# Minibinder variants against ribosomal RNA large subunit methyltransferase H

The target was ribosomal RNA large subunit methyltransferase H from Clostridia.

Target sequence: MNITVIYVGGAKDGYISEGCAEFEKRIGAYARLSQIELKEFRVGDESSAASRRLAMENEAKRIIEVLPKKSRRIALCVEGKQMSSPAFAERIERMKDEGCSHIVFIIGGPFGLDESVKALCDMRLSLSEMTFNHRIARLLLLEQIYRALNISSGGNYHK

Starting binder: GLEELIEKVEKEVPKVEEDGKKYALEMIELLKELHSIIEEEFPDHPDFRLFIYSALFLIDMVRKVFKNNDEDDIKEFVSEANNLLEQLKKLQ

Predicted structure:
Amino acid sequence: MNITVIYVGGAKDGYISEGCAEFEKRIGAYARLSQIELKEFRVGDESSAASRRLAMENEAKRIIEVLPKKSRRIALCVEGKQMSSPAFAERIERMKDEGCSHIVFIIGGPFGLDESVKALCDMRLSLSEMTFNHRIARLLLLEQIYRALNISSGGNYHK
Amino acid sequence: GLEELIEKVEKEVPKVEEDGKKYALEMIELLKELHSIIEEEFPDHPDFRLFIYSALFLIDMVRKVFKNNDEDDIKEFVSEANNLLEQLKKLQ
Repeated sequence: MNITVIYVGGAKDGYISEGCAEFEKRIGAYARLSQIELKEFRVGDESSAASRRLAMENEAKRIIEVLPKKSRRIALCVEGKQMSSPAFAERIERMKDEGCSHIVFIIGGPFGLDESVKALCDMRLSLSEMTFNHRIARLLLLEQIYRALNISSGGNYHK
Repeated sequence: GLEELIEKVEKEVPKVEEDGKKYALEMIELLKELHSIIEEEFPDHPDFRLFIYSALFLIDMVRKVFKNNDEDDIKEFVSEANNLLEQLKKLQ
């Protein structure tokens, strides 16, 4: 199974980056993981709704340019469905049983994902009701992917 | 854990330029407050791992501020720290 994580803006050097690298290594025992880092679209006035929308739209164009065509696409967003780790593992297994060989997760930049990206996705996933920085979202997602794969293989990581 | 990481950052304060030392101490005090709230009030919360990762992110930001001495990085830290504190207070 191929898993791709597309994300806008990464953490460089530090505990978040180290954590992401660790879960990438662990996921590699179960799946072929690819990660595509895209640059944030910088705006001068982040307090402006128009500026934030411009950033989201430009980031969306970058995301769409790299989307694998034959894939199941999952957008991370606040309005998405929350689910338990066992339920998430079951959802991934169901996608495999339906013939999916490539799952793509998409993480937006600081202002979130534009609707143009979400409209191209098969599912919307929420990791928490809480709002948190998009760079933390990648670490949390990678851990949840690892946990799901571990559960499906009969592992003991989930307690 | 988090306490050990905060102690490592705290030992870096003497290396900070004099103009930034006040802010460095304030950032460390806020980190200690957040650590205390997370460890004392929410250790069994379903989102406990998210709280831990948020604290790690803030520690990374403090280290970046100490390295670059950049006012924009200080503003970002304060914004992210206050956001986490506010969300934790809603859960009490």

All structures and changes in binding described here were computed, and none was measured experimentally.

## Helix 4 and a nearby loop

Round 1 changed the binder's Gln87 to Leu. The glutamine, on helix 4, lay against target Met130 and Thr131 and hydrogen-bonded to the Thr131 backbone. The replacement was predicted to be harmful and was dropped. Leucine touched only Met130. Elsewhere, binder Asp44 and Lys90 gained contacts, while Leu5 and Phe51 lost theirs. Leucine may have offered too little in return for the hydrogen bond, although the other shifts clouded the cause.

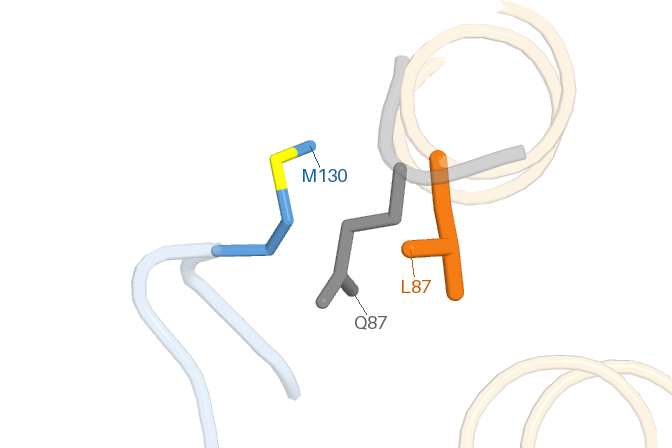
Gln87 to Leu beside target Met130, with the old binder laid onto the new pose, the old side chain gray, the new one orange and target residues blue. Throughout, dashed lines are the polar contacts of just the one model drawn; the discussion ignores those that don't recur across predictions.

Round 2 changed Asp70 to Glu, in a binder loop that had no steady contact with the target. The modelled interaction got stronger, and Glu70 was carried forward. The glutamate kept the same charge and also made no lasting contact, so the interface did not explain the gain.

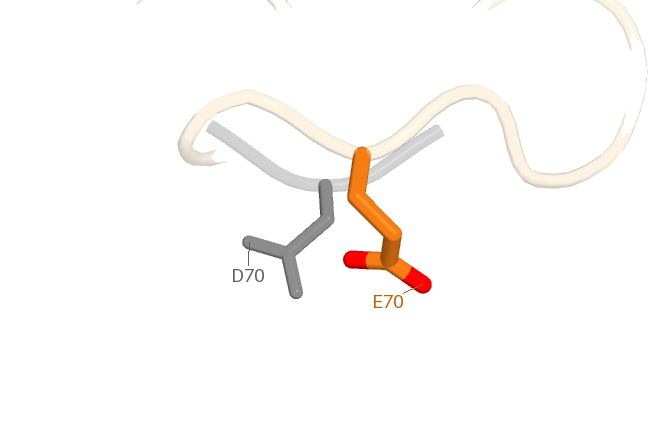
Asp70 to Glu, with no target residue close enough to draw.

Round 3 changed Glu86 to Lys, at a helix 4 position that did not consistently touch the target. Compared with the best design so far, the predicted effect was negative, and Glu86 stayed. Lysine did not engage the target either. The charge reversal may have disturbed the binder's own electrostatics, but no contact showed this.

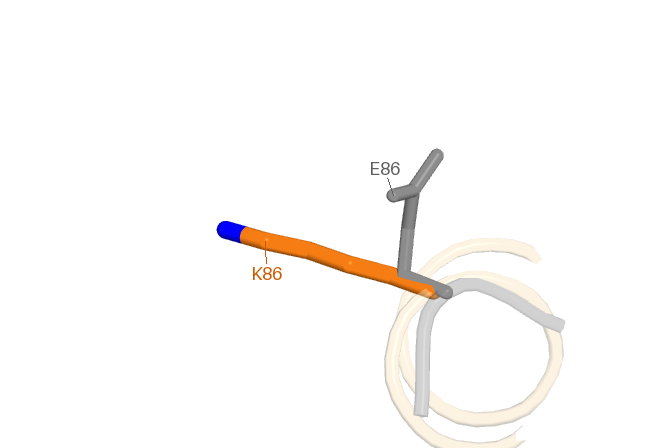
Glu86 to Lys, with no target residue in range.

## The binding face of helix 3

Round 4 changed Asp60 to Gly. The aspartate rested against target Gly14 and Tyr15 and hydrogen-bonded to the backbone of Tyr15 and Ile16. The replacement was expected to reduce affinity greatly and was rejected. The complex could no longer be modelled with confidence. A carboxylate suits the exposed backbone NH groups at the start of a helix, and glycine probably left these target groups without a partner.

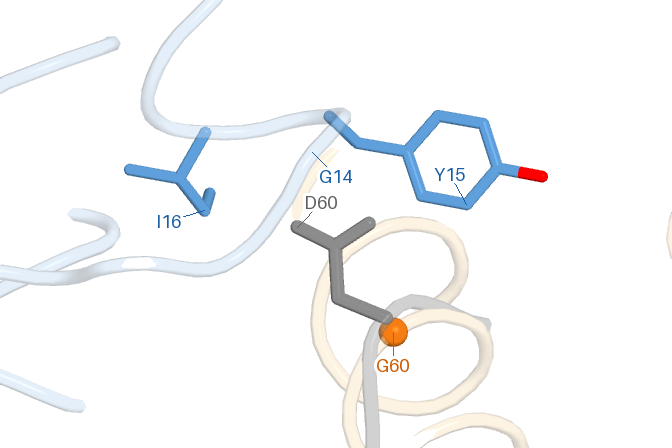
Asp60 to Gly near target Gly14, Tyr15 and Ile16.

Round 5 changed Phe57 to His. The phenyl ring sat among target Ile16, Asn133, Arg135 and Ile136. The modelled interaction got much weaker, and Phe57 was retained. No reliable binding arrangement emerged. The smaller, more polar histidine ring was probably a poor match for the two isoleucines.

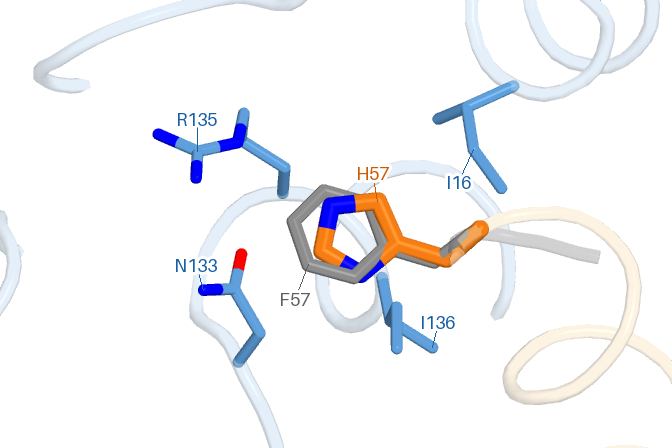
Phe57 to His among target Ile16, Asn133, Arg135 and Ile136.

Round 6 changed Ile59 to Ser, at a position that leaned on target Tyr15. This was predicted to be very harmful and was discarded. The binder's placement became uncertain. Serine presumably lacked the nonpolar bulk to cover the tyrosine ring, and it may also have destabilized helix 3.

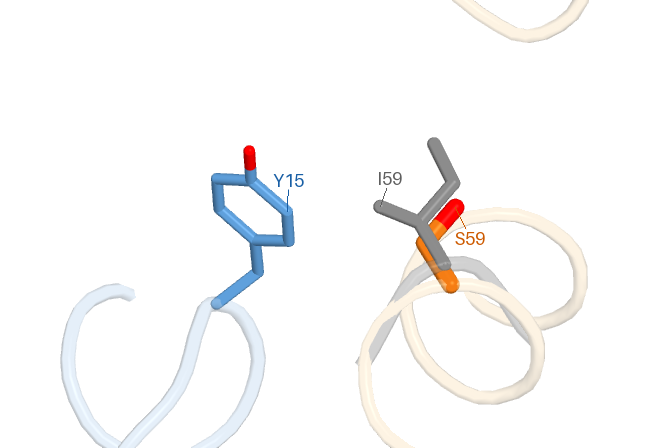
Ile59 to Ser beside target Tyr15.

Round 7 changed Asp60 to Ser, again at the residue bonded to the backbone of target Tyr15 and Ile16. The predicted effect was strongly negative, so the aspartate remained. As with glycine, there was no dependable model of the complex. A short, neutral hydroxyl apparently could not stand in for a charged group with two accepting oxygens.

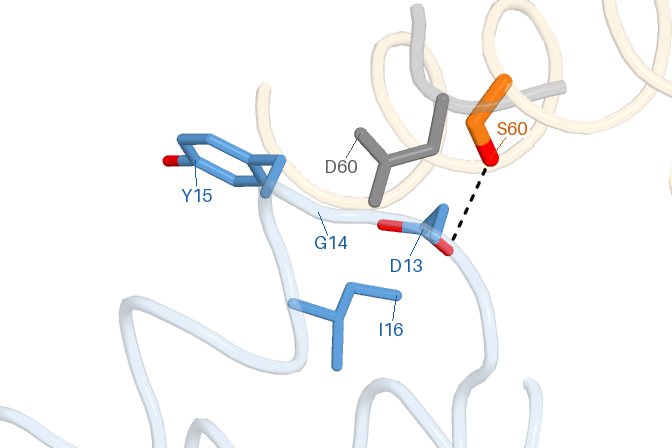
Asp60 to Ser near target Asp13, Gly14, Tyr15 and Ile16.

Round 8 changed Leu50 to Trp. In the best design so far, the leucine nestled against target Met130, Phe132 and Leu140. The replacement was expected to reduce affinity sharply and was not kept. The variant had no well-defined position on the target. Although the site was hydrophobic, the rigid indole was probably too large for it.

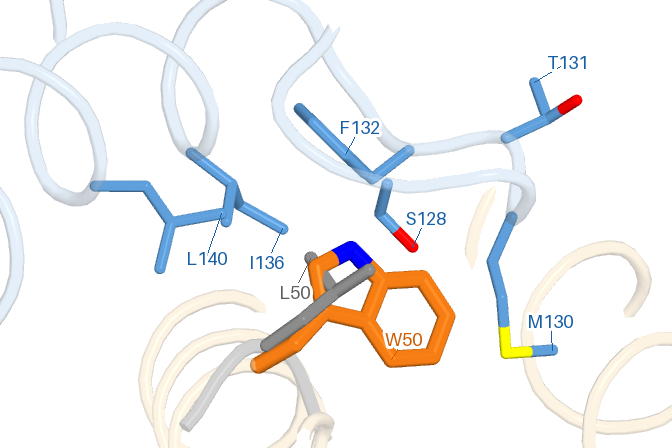
Leu50 to Trp near target Met130, Phe132, Ile136 and Leu140.

## Position 87 and the middle of helix 3

Round 9 changed Gln87 to Tyr. The glutamine still touched target Met130 and hydrogen-bonded to the Thr131 backbone. The replacement was predicted to be helpful, and Tyr87 joined Glu70 in the best design so far. Like leucine in round 1, tyrosine contacted Met130 without the hydrogen bond, so that bond was not indispensable. Aromatic rings pair well with methionine, and this may have compensated where leucine could not.

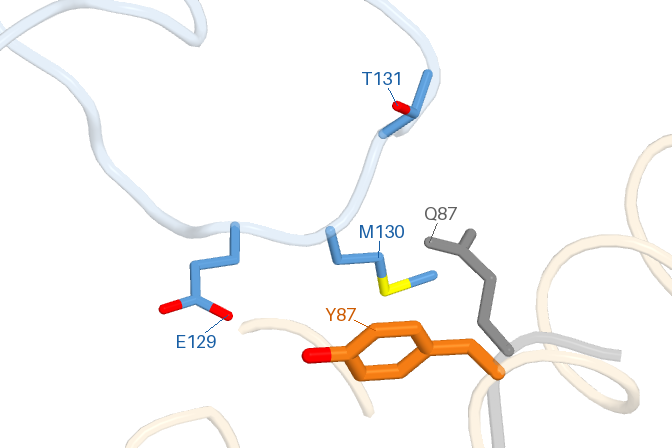
Gln87 to Tyr beside target Glu129, Met130 and Thr131.

Round 10 repeated Phe57 to His, now with Tyr87 present. The phenylalanine had the same target neighbours: Ile16, Asn133, Arg135 and Ile136. The modelled interaction again got far weaker, and the replacement was dropped. The binding arrangement was once more unreliable, suggesting that Tyr87 could not make up for the loss of this nonpolar ring.

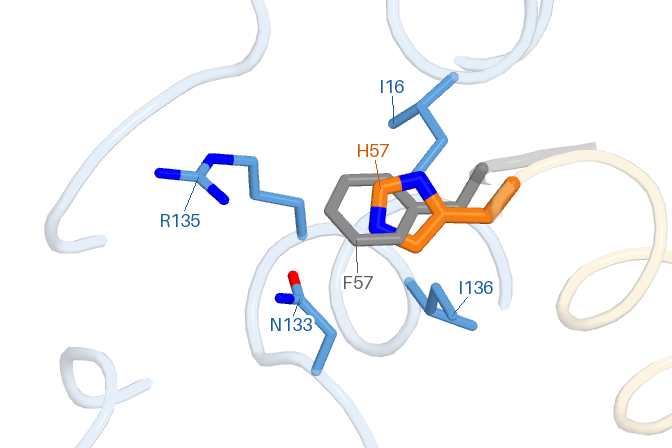
Phe57 to His amid target Ile16, Asn133, Arg135 and Ile136.

Round 11 changed Asp60 to Val, where the aspartate still met target Gly14, Tyr15 and Ile16. A large reduction in affinity was expected, and Asp60 was kept. This complex could not be confidently modelled either. Valine is close to aspartate in size, but its side chain accepts no hydrogen bonds. Together with glycine and serine, it pointed to the carboxylate as the important feature.

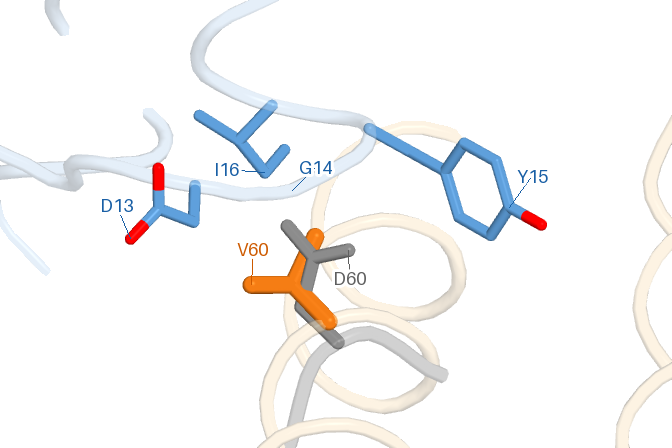
Asp60 to Val near target Gly14, Tyr15 and Ile16, with the variant laid onto the earlier design's pose.

Round 12 changed Met61 to Glu, at a helix 3 position with no persistent target contact. The predicted effect was severely negative, and the methionine stayed. The binder had no trustworthy placement, which target contacts did not explain. Met61 may have packed within the binder, where a charge would be costly.

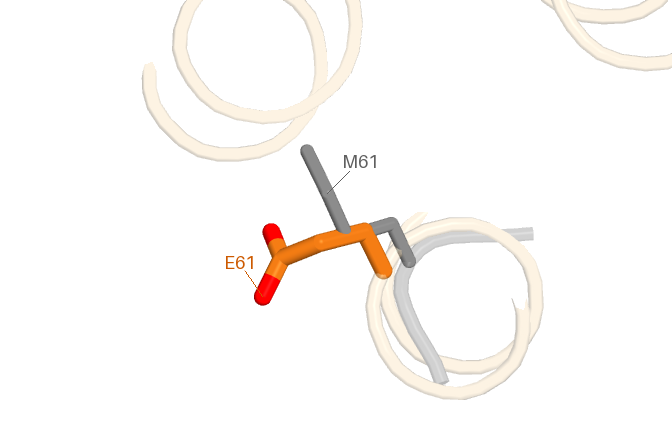
Met61 to Glu, with no target residue near enough to draw.

## Contacts along the target's 127–133 loop

Round 13 changed Glu80 to Tyr. This helix 4 glutamate touched target Asn133 and formed a hydrogen bond with it. The replacement was predicted to be highly harmful and was rejected. Tyrosine lay against target Ile136 instead, and the hydrogen bond from binder Asn83 to the target's Thr131 backbone also disappeared. One new nonpolar contact seemingly did not repay the loss of two polar links to the loop.

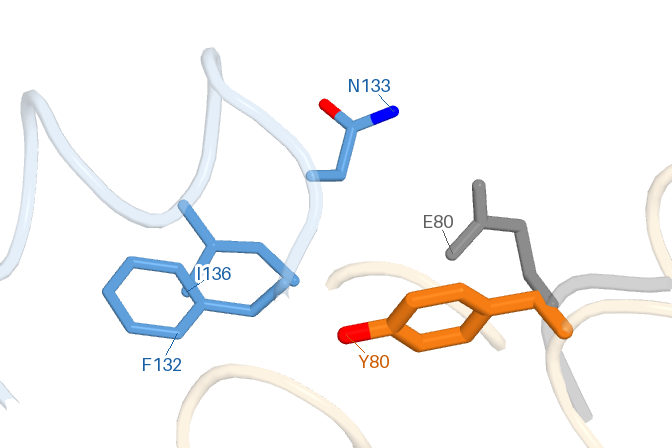
Glu80 to Tyr near target Phe132, Asn133 and Ile136.

Round 14 changed Asp47 to Asn. The aspartate, in a binder loop, hydrogen-bonded to target Ser128. The modelled interaction got much weaker, so Asp47 was retained. Asparagine held no steady contact, and the bond between binder Asn83 and target Thr131 was lost again. New contacts from binder Arg49 to target Glu143 and from binder Arg63 to target Tyr15 did not compensate. Because the two side chains are so similar in shape, the negative charge was probably what mattered.

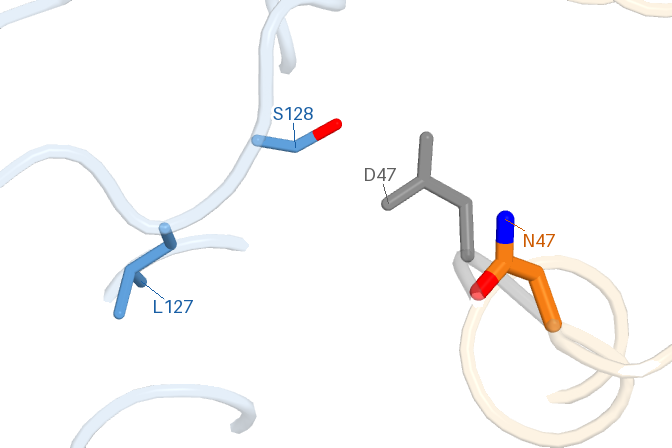
Asp47 to Asn beside target Leu127 and Ser128.

Round 15 changed Leu50 to Val, at the patch formed by target Met130, Phe132 and Leu140. The replacement was expected to reduce affinity, though less drastically than tryptophan had, and was dropped. Valine reached the same three residues, so the contacts alone did not explain the decline. It may have filled the site less snugly, and it is less suited to a helix than leucine.

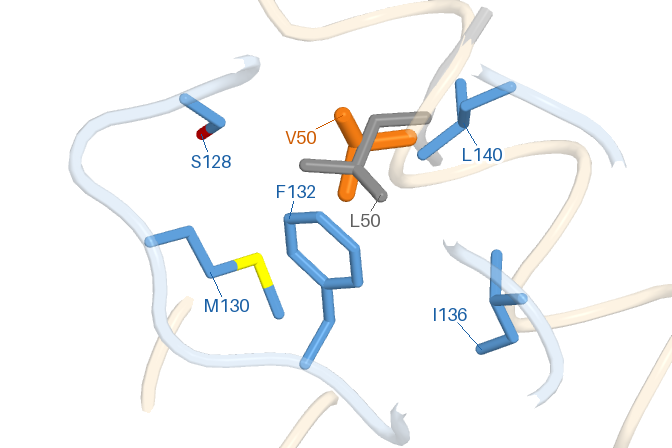
Leu50 to Val near target Met130, Phe132, Ile136 and Leu140.

## Contacts with the target's helices

Round 16 changed Tyr53 to Gln. The tyrosine, on helix 3, lay across target Leu139, Leu140 and Glu143 and hydrogen-bonded to Glu143. The predicted effect was strongly negative, and Tyr53 stayed. No credible arrangement of the complex remained. Glutamine can donate a hydrogen bond, but it probably could not match the ring's reach or its coverage of the two leucines.

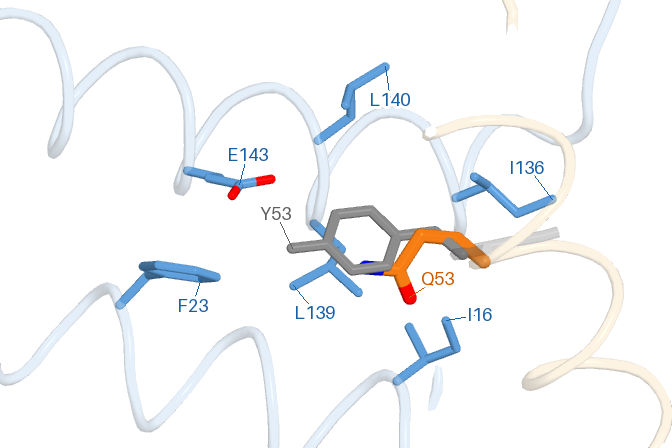
Tyr53 to Gln near target Leu139, Leu140 and Glu143, with the variant laid onto the earlier design's pose.

Round 17 changed Leu5 to Phe, where helix 1 touched target Tyr15. The replacement was predicted to be harmless, but it brought no clear gain and was not adopted. Phenylalanine made no steady target contact, while binder Arg63 gained a hydrogen bond to Tyr15 and binder Arg49 pressed closer on target Glu143. The Leu5 contact therefore appeared to be peripheral.

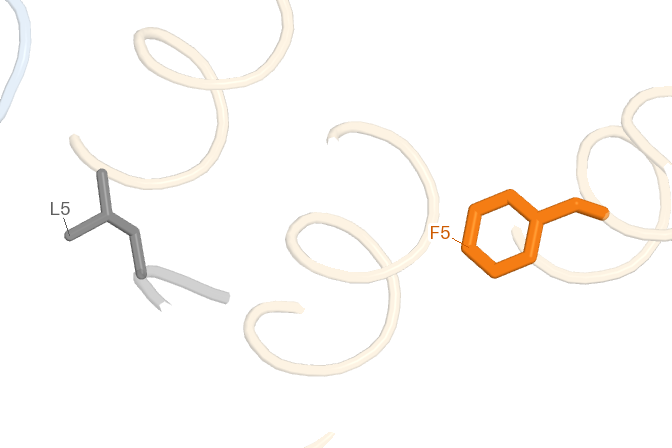
Leu5 to Phe, with the old binder laid onto the new pose and no target residue close enough to draw.

## The interface as a whole

The best design overall came from round 9 and carried Asp70 to Glu and Gln87 to Tyr. Its interface was modelled with confidence, and its predicted interaction was much stronger than that of the starting binder.

Final binder: GLEELIEKVEKEVPKVEEDGKKYALEMIELLKELHSIIEEEFPDHPDFRLFIYSALFLIDMVRKVFKNNEEDDIKEFVSEANNLLEYLKKLQ

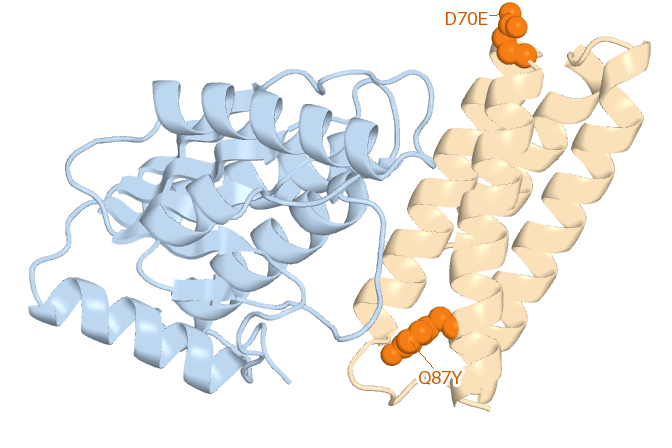
The final complex, with the target pale blue, the binder pale orange and the side chains that differ from the start as orange spheres.

The predictions favored a binder whose helix 3 supplied well-fitted hydrophobic side chains: leucine at 50 for target Met130, Phe132 and Leu140, tyrosine at 53 for Leu139, Leu140 and Glu143, phenylalanine at 57 for Ile16 and Ile136, and isoleucine at 59 for Tyr15. Around these, they favored carboxylates at binder position 60 for the backbone of target Tyr15 and Ile16, at 47 for Ser128 and at 80 for Asn133. Beside target Met130, tyrosine was preferred at position 87 over glutamine or leucine. Glutamate was preferred at 70, for no evident reason.

The changes to avoid, according to the predictions, were removing those carboxylates, putting smaller polar residues at 53, 57 or 59, and making position 50 larger or smaller. Away from the direct contacts, a negative charge at 61 and a positive one at 86 were also disfavored.